Scientist: What surface of the target does the binder cover?

Colleague: A largely helical face of a flavodoxin-like domain-containing protein from an Omnitrophica bacterium, with exposed hydrophobic side chains bordered by charged ones.

Scientist: The target is: MKVAIVFYSFSGNTEKAVLFLKNFFLRKNIPVEVFRLKPVKEETSFFRHGMQAFLKEAPPILEINYDLDSYDLVVFASPVWAFTISPALRSYLRKVKNLARKKIVCFLTFGSGVGAKKALRELESILKSKKAEIIFSKSLAGSKVENKSYLEESFRDLTKLF

The starting antibody Fv is: VH: QVQLVQSGGEVKKPGASVKVSCKASGYTLDESMESWVRQAPGQGLEWMGWIVPVLGKTNYEQKFQGRVTMTTDTSTGTAYMELRSLTSDDTAVYYCARGEPTKKPDAFPPPLEVWGQGTTVTVSS VL: DIQLTQSPDSLAVSLGERATINCKSSQSIDDDDDGPFFLAWYQQKPGQPPKLLIYWLSKRASGVPDRFSGSGSGTDFTLTISSLQAEDVAVYYCQQLLNRRYTFGGGTKVDIK

I'll number each chain sequentially, rather than by an antibody scheme. Binder residues carry HC or LC for heavy or light chain, and unprefixed residues are the target's.

Colleague: Every structure and effect here is a computed prediction, unconfirmed by experiment. Each step is compared with the template, the best design so far.

Scientist: What's the likely effect of HC S32R + HC F108W + LC R100D?

Colleague: A predicted loss in binding. In CDR-H3, HC F108 lies against target F47, G50, M51, F54 and A82, where tryptophan may be too bulky. But the variant has no reliable pose, so the cause is uncertain.

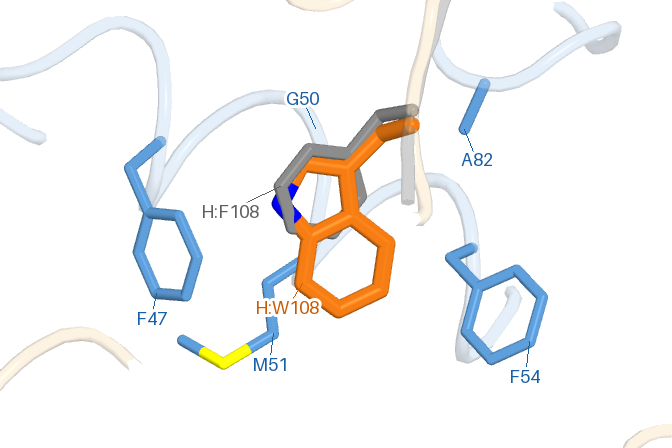
HC F108W by target F47, M51 and F54, with the old side chain gray, the new orange and target residues blue. Each close-up shows one of several predicted models, with close polar atoms joined by dashes; the description keeps to bonds found in a majority of the models.

Scientist: Is HC V54F + HC F108I worth synthesizing, going by its predicted binding?

Colleague: Yes, likely worth it: predicted binding improves, and it becomes the template. In CDR-H2, HC V54 touched target F47 and R48, whereas phenylalanine spans E43, R48, M51 and Q52. The smaller HC I108 touches A82 and F83, and HC D30 gains a salt bridge to R48. The ring's broader coverage plausibly helps, though either swap could be responsible.

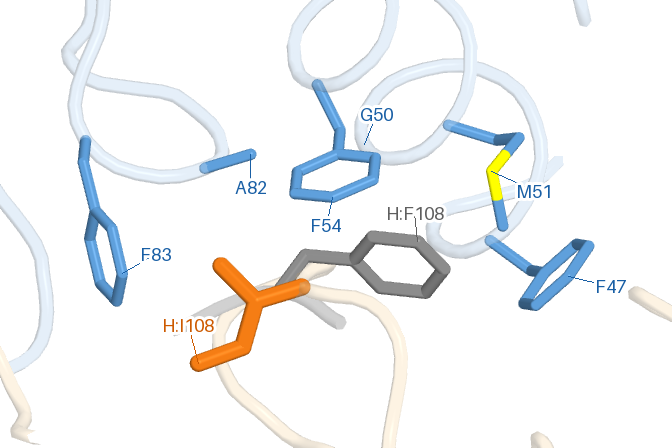
HC F108I near target F47, M51, A82 and F83.

Scientist: Quick question: does HC F54E + HC P109M + LC F38V improve predicted binding?

Colleague: No, it's predicted to bind far worse, and no dependable pose emerges. The swaps put an acid near target E43, replace a rigid proline lying on M51 and F54, and remove a ring from F83. Any of these could hurt.

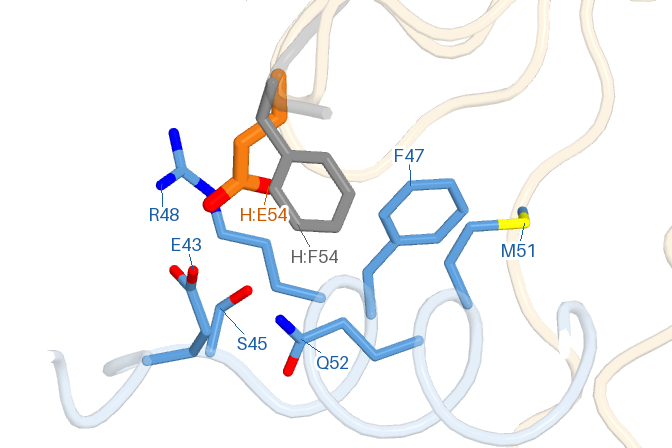
HC F54E, laid onto the earlier pose, near target E43, R48 and M51.

Scientist: I'm curious whether HC F54V + LC P36I + LC L97F is expected to hold the target more firmly.

Colleague: No, far less firmly in the prediction. HC V54 reaches only R48, and HC D30 and HC E31 lose their salt bridges to that arginine. LC I36 adds contact with F83 and V114, and LC F97 stays on target F54, evidently without compensating.

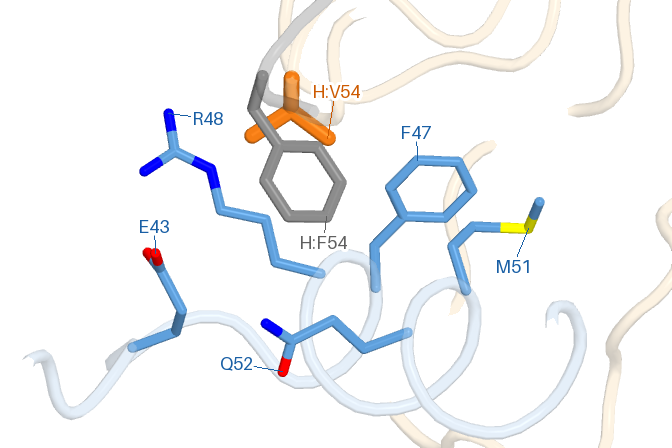
HC F54V near target R48, M51 and Q52.

Scientist: In the model, does HC F54L + LC D33E tighten or loosen the complex?

Colleague: It loosens the modelled complex. LC E33 preserves the salt bridge to R121. HC L54 touches F47 and R48 but misses E43, M51 and Q52, and the R48 bridges go again. That suggests hydrophobicity alone can't replace the ring.

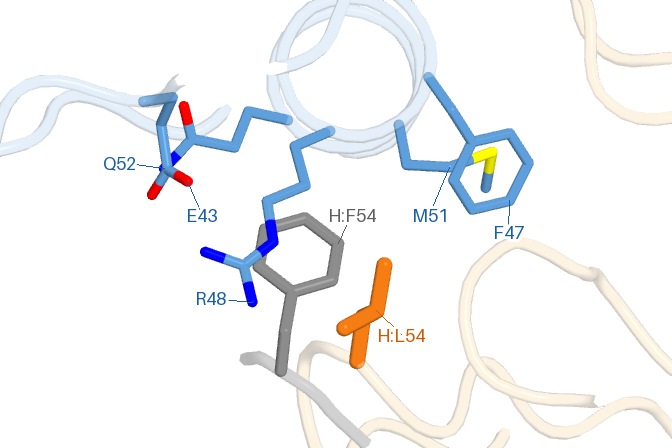
HC F54L near target F47, R48 and M51.

Scientist: Which way does computed affinity move with HC L29I + LC D31Y + LC P36I?

Colleague: Essentially nowhere, by prediction. HC 29 has no lasting target contact either way. In CDR-L1, LC Y31 trades the R121 salt bridge for packing on F83 and K118, and LC I36 also reaches F83. New packing may offset the lost charge pairing.

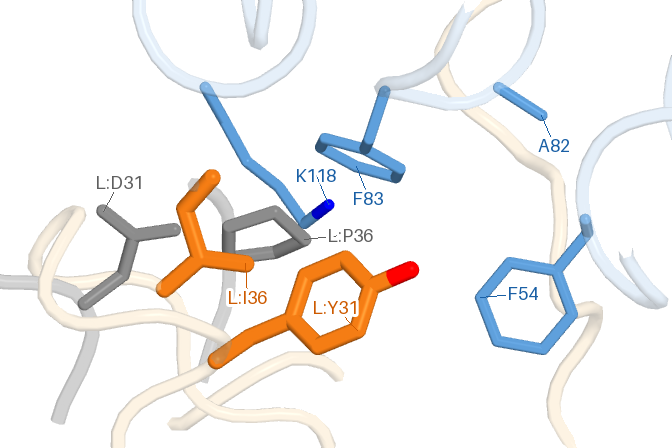
LC D31Y + LC P36I near target F83 and K118, with the old binder laid onto the new pose.

Scientist: What should I expect from HC F54V + HC D106Y + LC R100Y?

Colleague: A large loss in predicted binding. Besides shrinking HC 54, this replaces HC D106, which hydrogen-bonds to S112, and LC R100, which lies on target F54 and L55. Without a trustworthy pose, I can't apportion the loss.

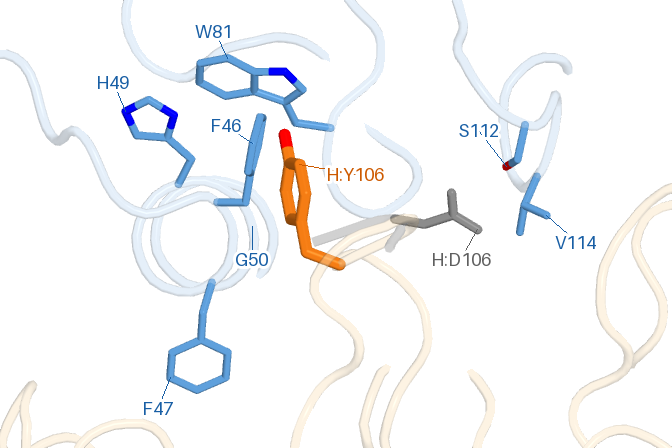
HC D106Y near target F46, W81 and S112.

Scientist: Would HC F54Y + HC P101I + LC F38S be worth making?

Colleague: No, it's predicted to bind worse. HC Y54 hydrogen-bonds to E43 but leaves M51 and Q52, while HC I101 extends from F47 to G50 and M51. LC S38 gives up the ring's contact with F83. Lost hydrophobic packing may outweigh the additions.

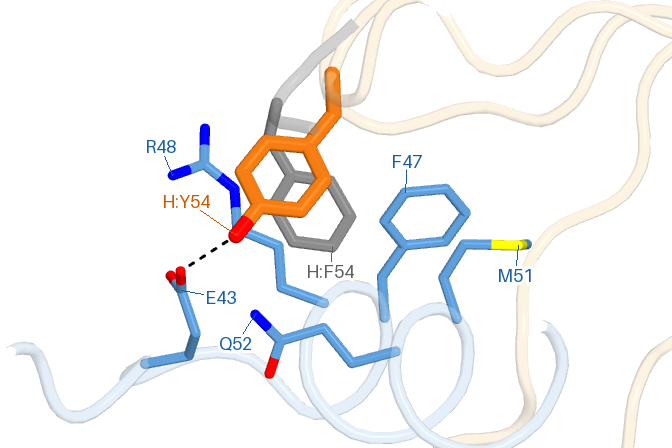
HC F54Y near target E43, R48 and M51.

Scientist: Is HC F54V + HC A107G + LC R100K expected to bind better?

Colleague: No, predicted binding drops. HC V54 again touches only R48, and HC G107 just grazes F46, where alanine packed. LC K100 still lies on target F54 and L55, with its backbone hydrogen bond moving from the former to the latter. The smaller heavy-chain residues seem the likelier cause.

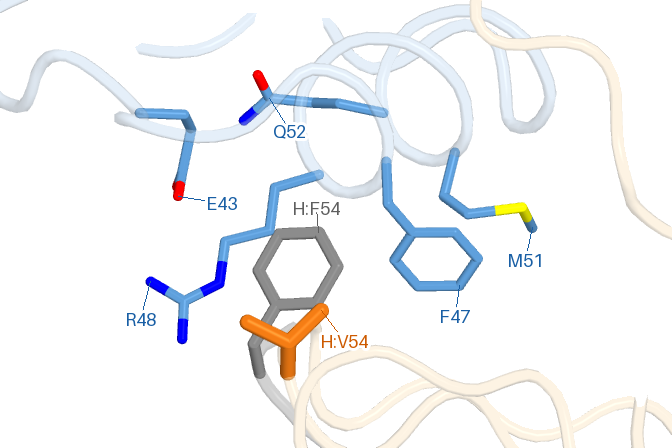
HC F54V beside target F47, R48 and Q52.

Scientist: I'd like to know whether HC D30G + HC D106N + LC D31E is predicted to leave the target more firmly bound.

Colleague: No, about as firmly in the model. HC G30 loses the bridge to R48, and LC E31 the one to R121. HC N106 keeps the S112 hydrogen bond and adds packing on F83. Those particular bridges look dispensable, at least in this combination.

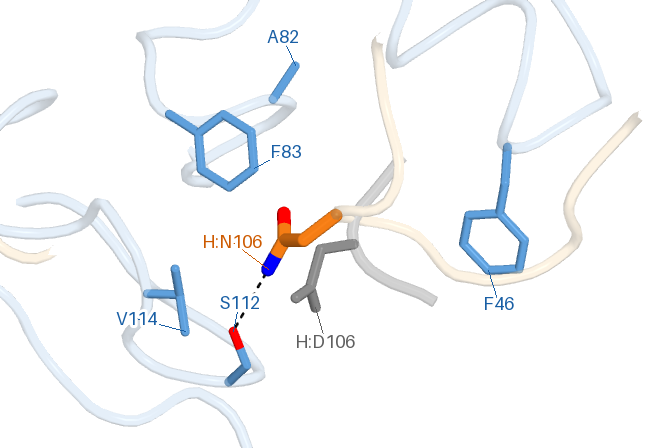
HC D106N near target F83 and S112.

Scientist: Does HC F54V + HC K57R + LC R100Y tighten or loosen the modelled complex?

Colleague: It's predicted to loosen it. HC R57 keeps the salt bridge to E57 and adds contact with target L55. LC Y100 preserves the arginine's packing and hydrogen bond while removing a positive charge near K56. Both look reasonable, so I suspect HC V54, again confined to R48.

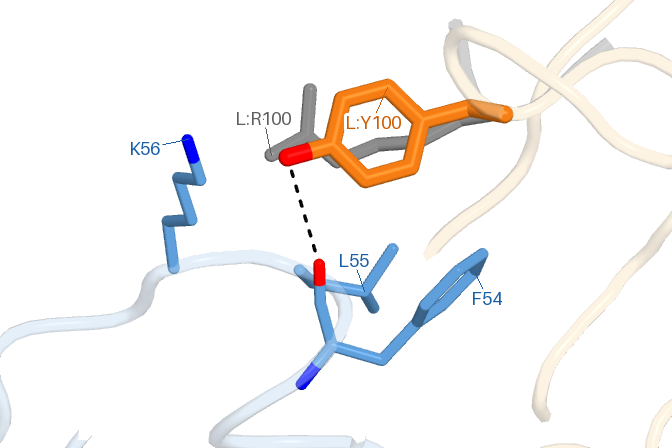
LC R100Y near target F54, L55 and K56.

Scientist: Where does modelled affinity go with HC E31S + HC L55F + LC D31Y?

Colleague: Sharply downward, the model predicts. HC S31 loses the hydrogen bond to S45 and the bridge to R48, and LC Y31 loses the bridge to R121. HC F55 covers target M51, Q52 and L55, while HC F54 loses M51 and Q52, so the neighboring rings may compete.

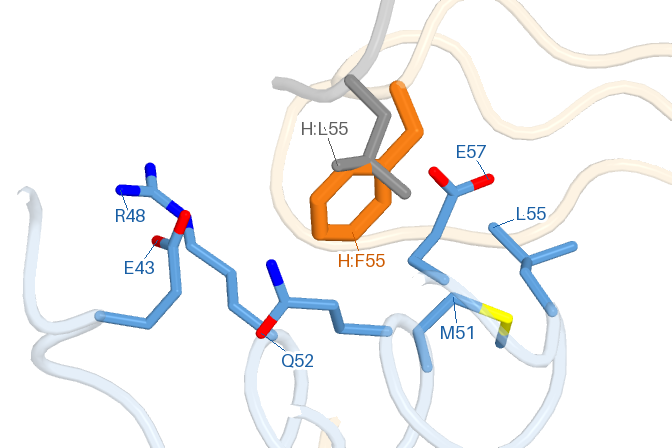
HC L55F near target M51, Q52 and L55.

Scientist: What's the likely effect of HC K57R + LC D33N + LC R100Y?

Colleague: A predicted gain in binding, and this is the new template. HC R57 bridges to E57 and now also packs against target L55 and hydrogen-bonds to its backbone. LC Y100 covers target F54 and L55, probably sparing the repulsion from K56. LC N33 drops its R121 bridge, while HC I108 settles onto F47, G50 and M51. The same arginine and tyrosine fare worse alongside HC F54V, which points to that ring's value, although LC 33 differs too.

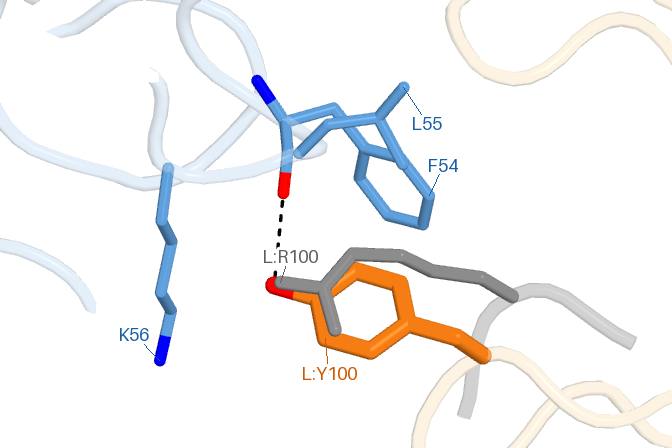
LC R100Y beside target F54, L55 and K56.

Scientist: Is HC M33F + LC D32S + LC P36I worth synthesizing?

Colleague: Probably not; predicted binding looks unchanged. HC F33 touches M51 as methionine did, and LC I36 matches proline on F83 and V114. LC 32 only brushes the target before and after. LC D34 gains backbone hydrogen bonds to G115 and A116, with no evident net benefit.

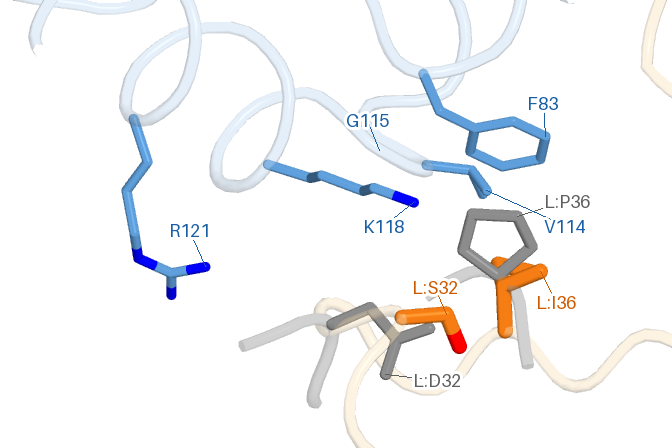
LC P36I + LC D32S near target F83, V114 and K118.

Scientist: Does HC T102G + LC N33D + LC R101K help computed binding?

Colleague: Yes, predicted binding goes up, and the template takes all three swaps. Their own contacts don't explain it: HC T102 only skimmed F46 and F47, and none of the new residues touches the target consistently. Elsewhere, HC I108 gains F46, HC P109 gains M51, and LC D34 pairs backbone to backbone with G115. Perhaps the loops seat differently.

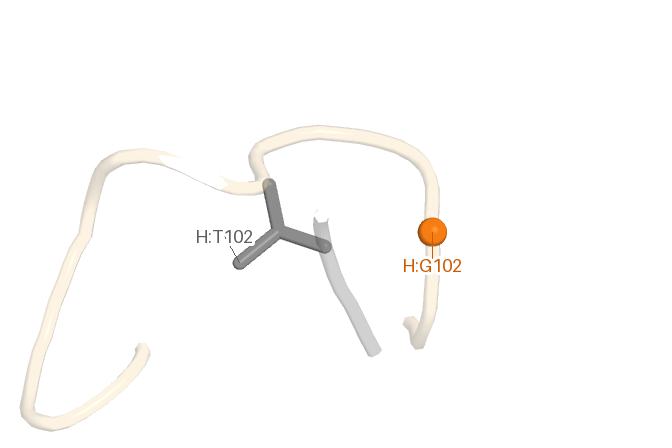
HC T102G, with the old binder laid onto the new pose and no target residue close enough to draw.

Scientist: I wonder whether HC K103D + LC D31Y + LC D32S is expected to hold the target more firmly.

Colleague: No, less firmly, as modelled. LC Y31 and LC S32 both exchange salt bridges to R121 for packing on K118, with the tyrosine also on F83. HC D103 hardly reaches F46. LC D33 picks up R121, but LC D34 loses its G115 backbone bond and HC I108 leaves F46 and A82. Removing both acids may unsettle the fit.

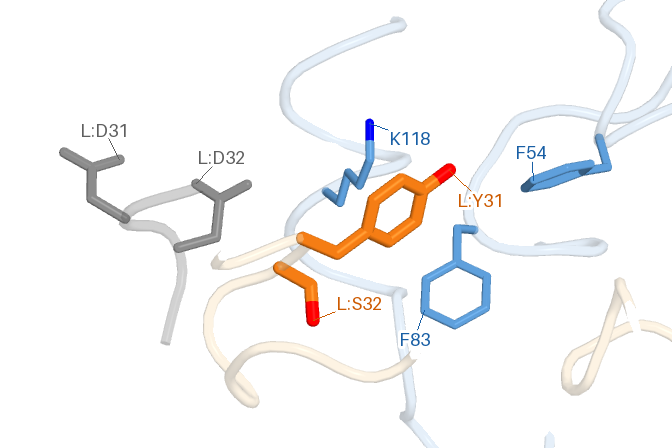
LC D31Y + LC D32S near target F83 and K118, with the old binder laid onto the new pose.

Scientist: Which design comes out best overall?

Colleague: The one carrying HC V54F + HC K57R + HC T102G + HC F108I + LC R100Y + LC R101K, with LC 33 back to aspartate. It's predicted to bind far better than the start, with a confidently modelled interface.

Its sequence is: VH: QVQLVQSGGEVKKPGASVKVSCKASGYTLDESMESWVRQAPGQGLEWMGWIVPFLGRTNYEQKFQGRVTMTTDTSTGTAYMELRSLTSDDTAVYYCARGEPGKKPDAIPPPLEVWGQGTTVTVSS VL: DIQLTQSPDSLAVSLGERATINCKSSQSIDDDDDGPFFLAWYQQKPGQPPKLLIYWLSKRASGVPDRFSGSGSGTDFTLTISSLQAEDVAVYYCQQLLNYKYTFGGGTKVDIK

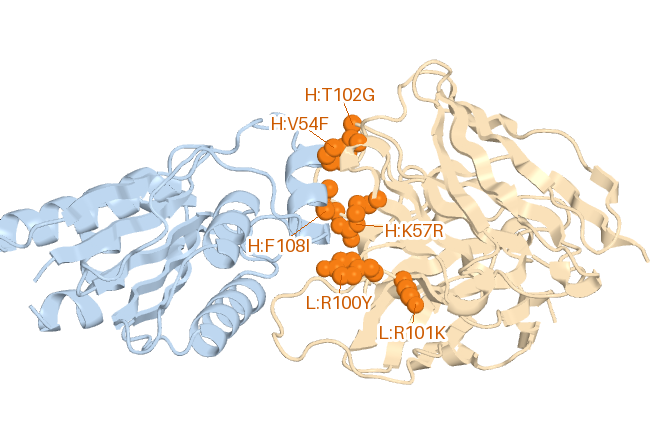
The final complex, with the target pale blue, the binder pale orange and side chains that differ from the start as orange spheres.

Scientist: So what does this target want from a binder?

Colleague: The predictions favor hydrophobic coverage of target F46, F47, M51, F54, L55 and F83. A branched isoleucine at HC 108 fills the center, flanked by prolines. Phenylalanine at HC 54 covers F47, R48 and M51, while aromatics at LC 38 and LC 100 cover target F54 and, respectively, F83 and L55.

Around the edge, they favor complementary charge: acids at HC 30 and HC 31 for R48, arginine at HC 57 for E57, and acids at LC 31 and LC 32 for R121, with LC D34 hydrogen-bonding to the backbone from G115 to K117.

They argue against replacing HC F54, shrinking LC F38, putting another ring at HC 55, or removing the LC 31 and LC 32 acids together. Since every swap comes with others, those cautions are inferences, best supported at HC 54, where every replacement of the phenylalanine accompanies weaker predicted binding.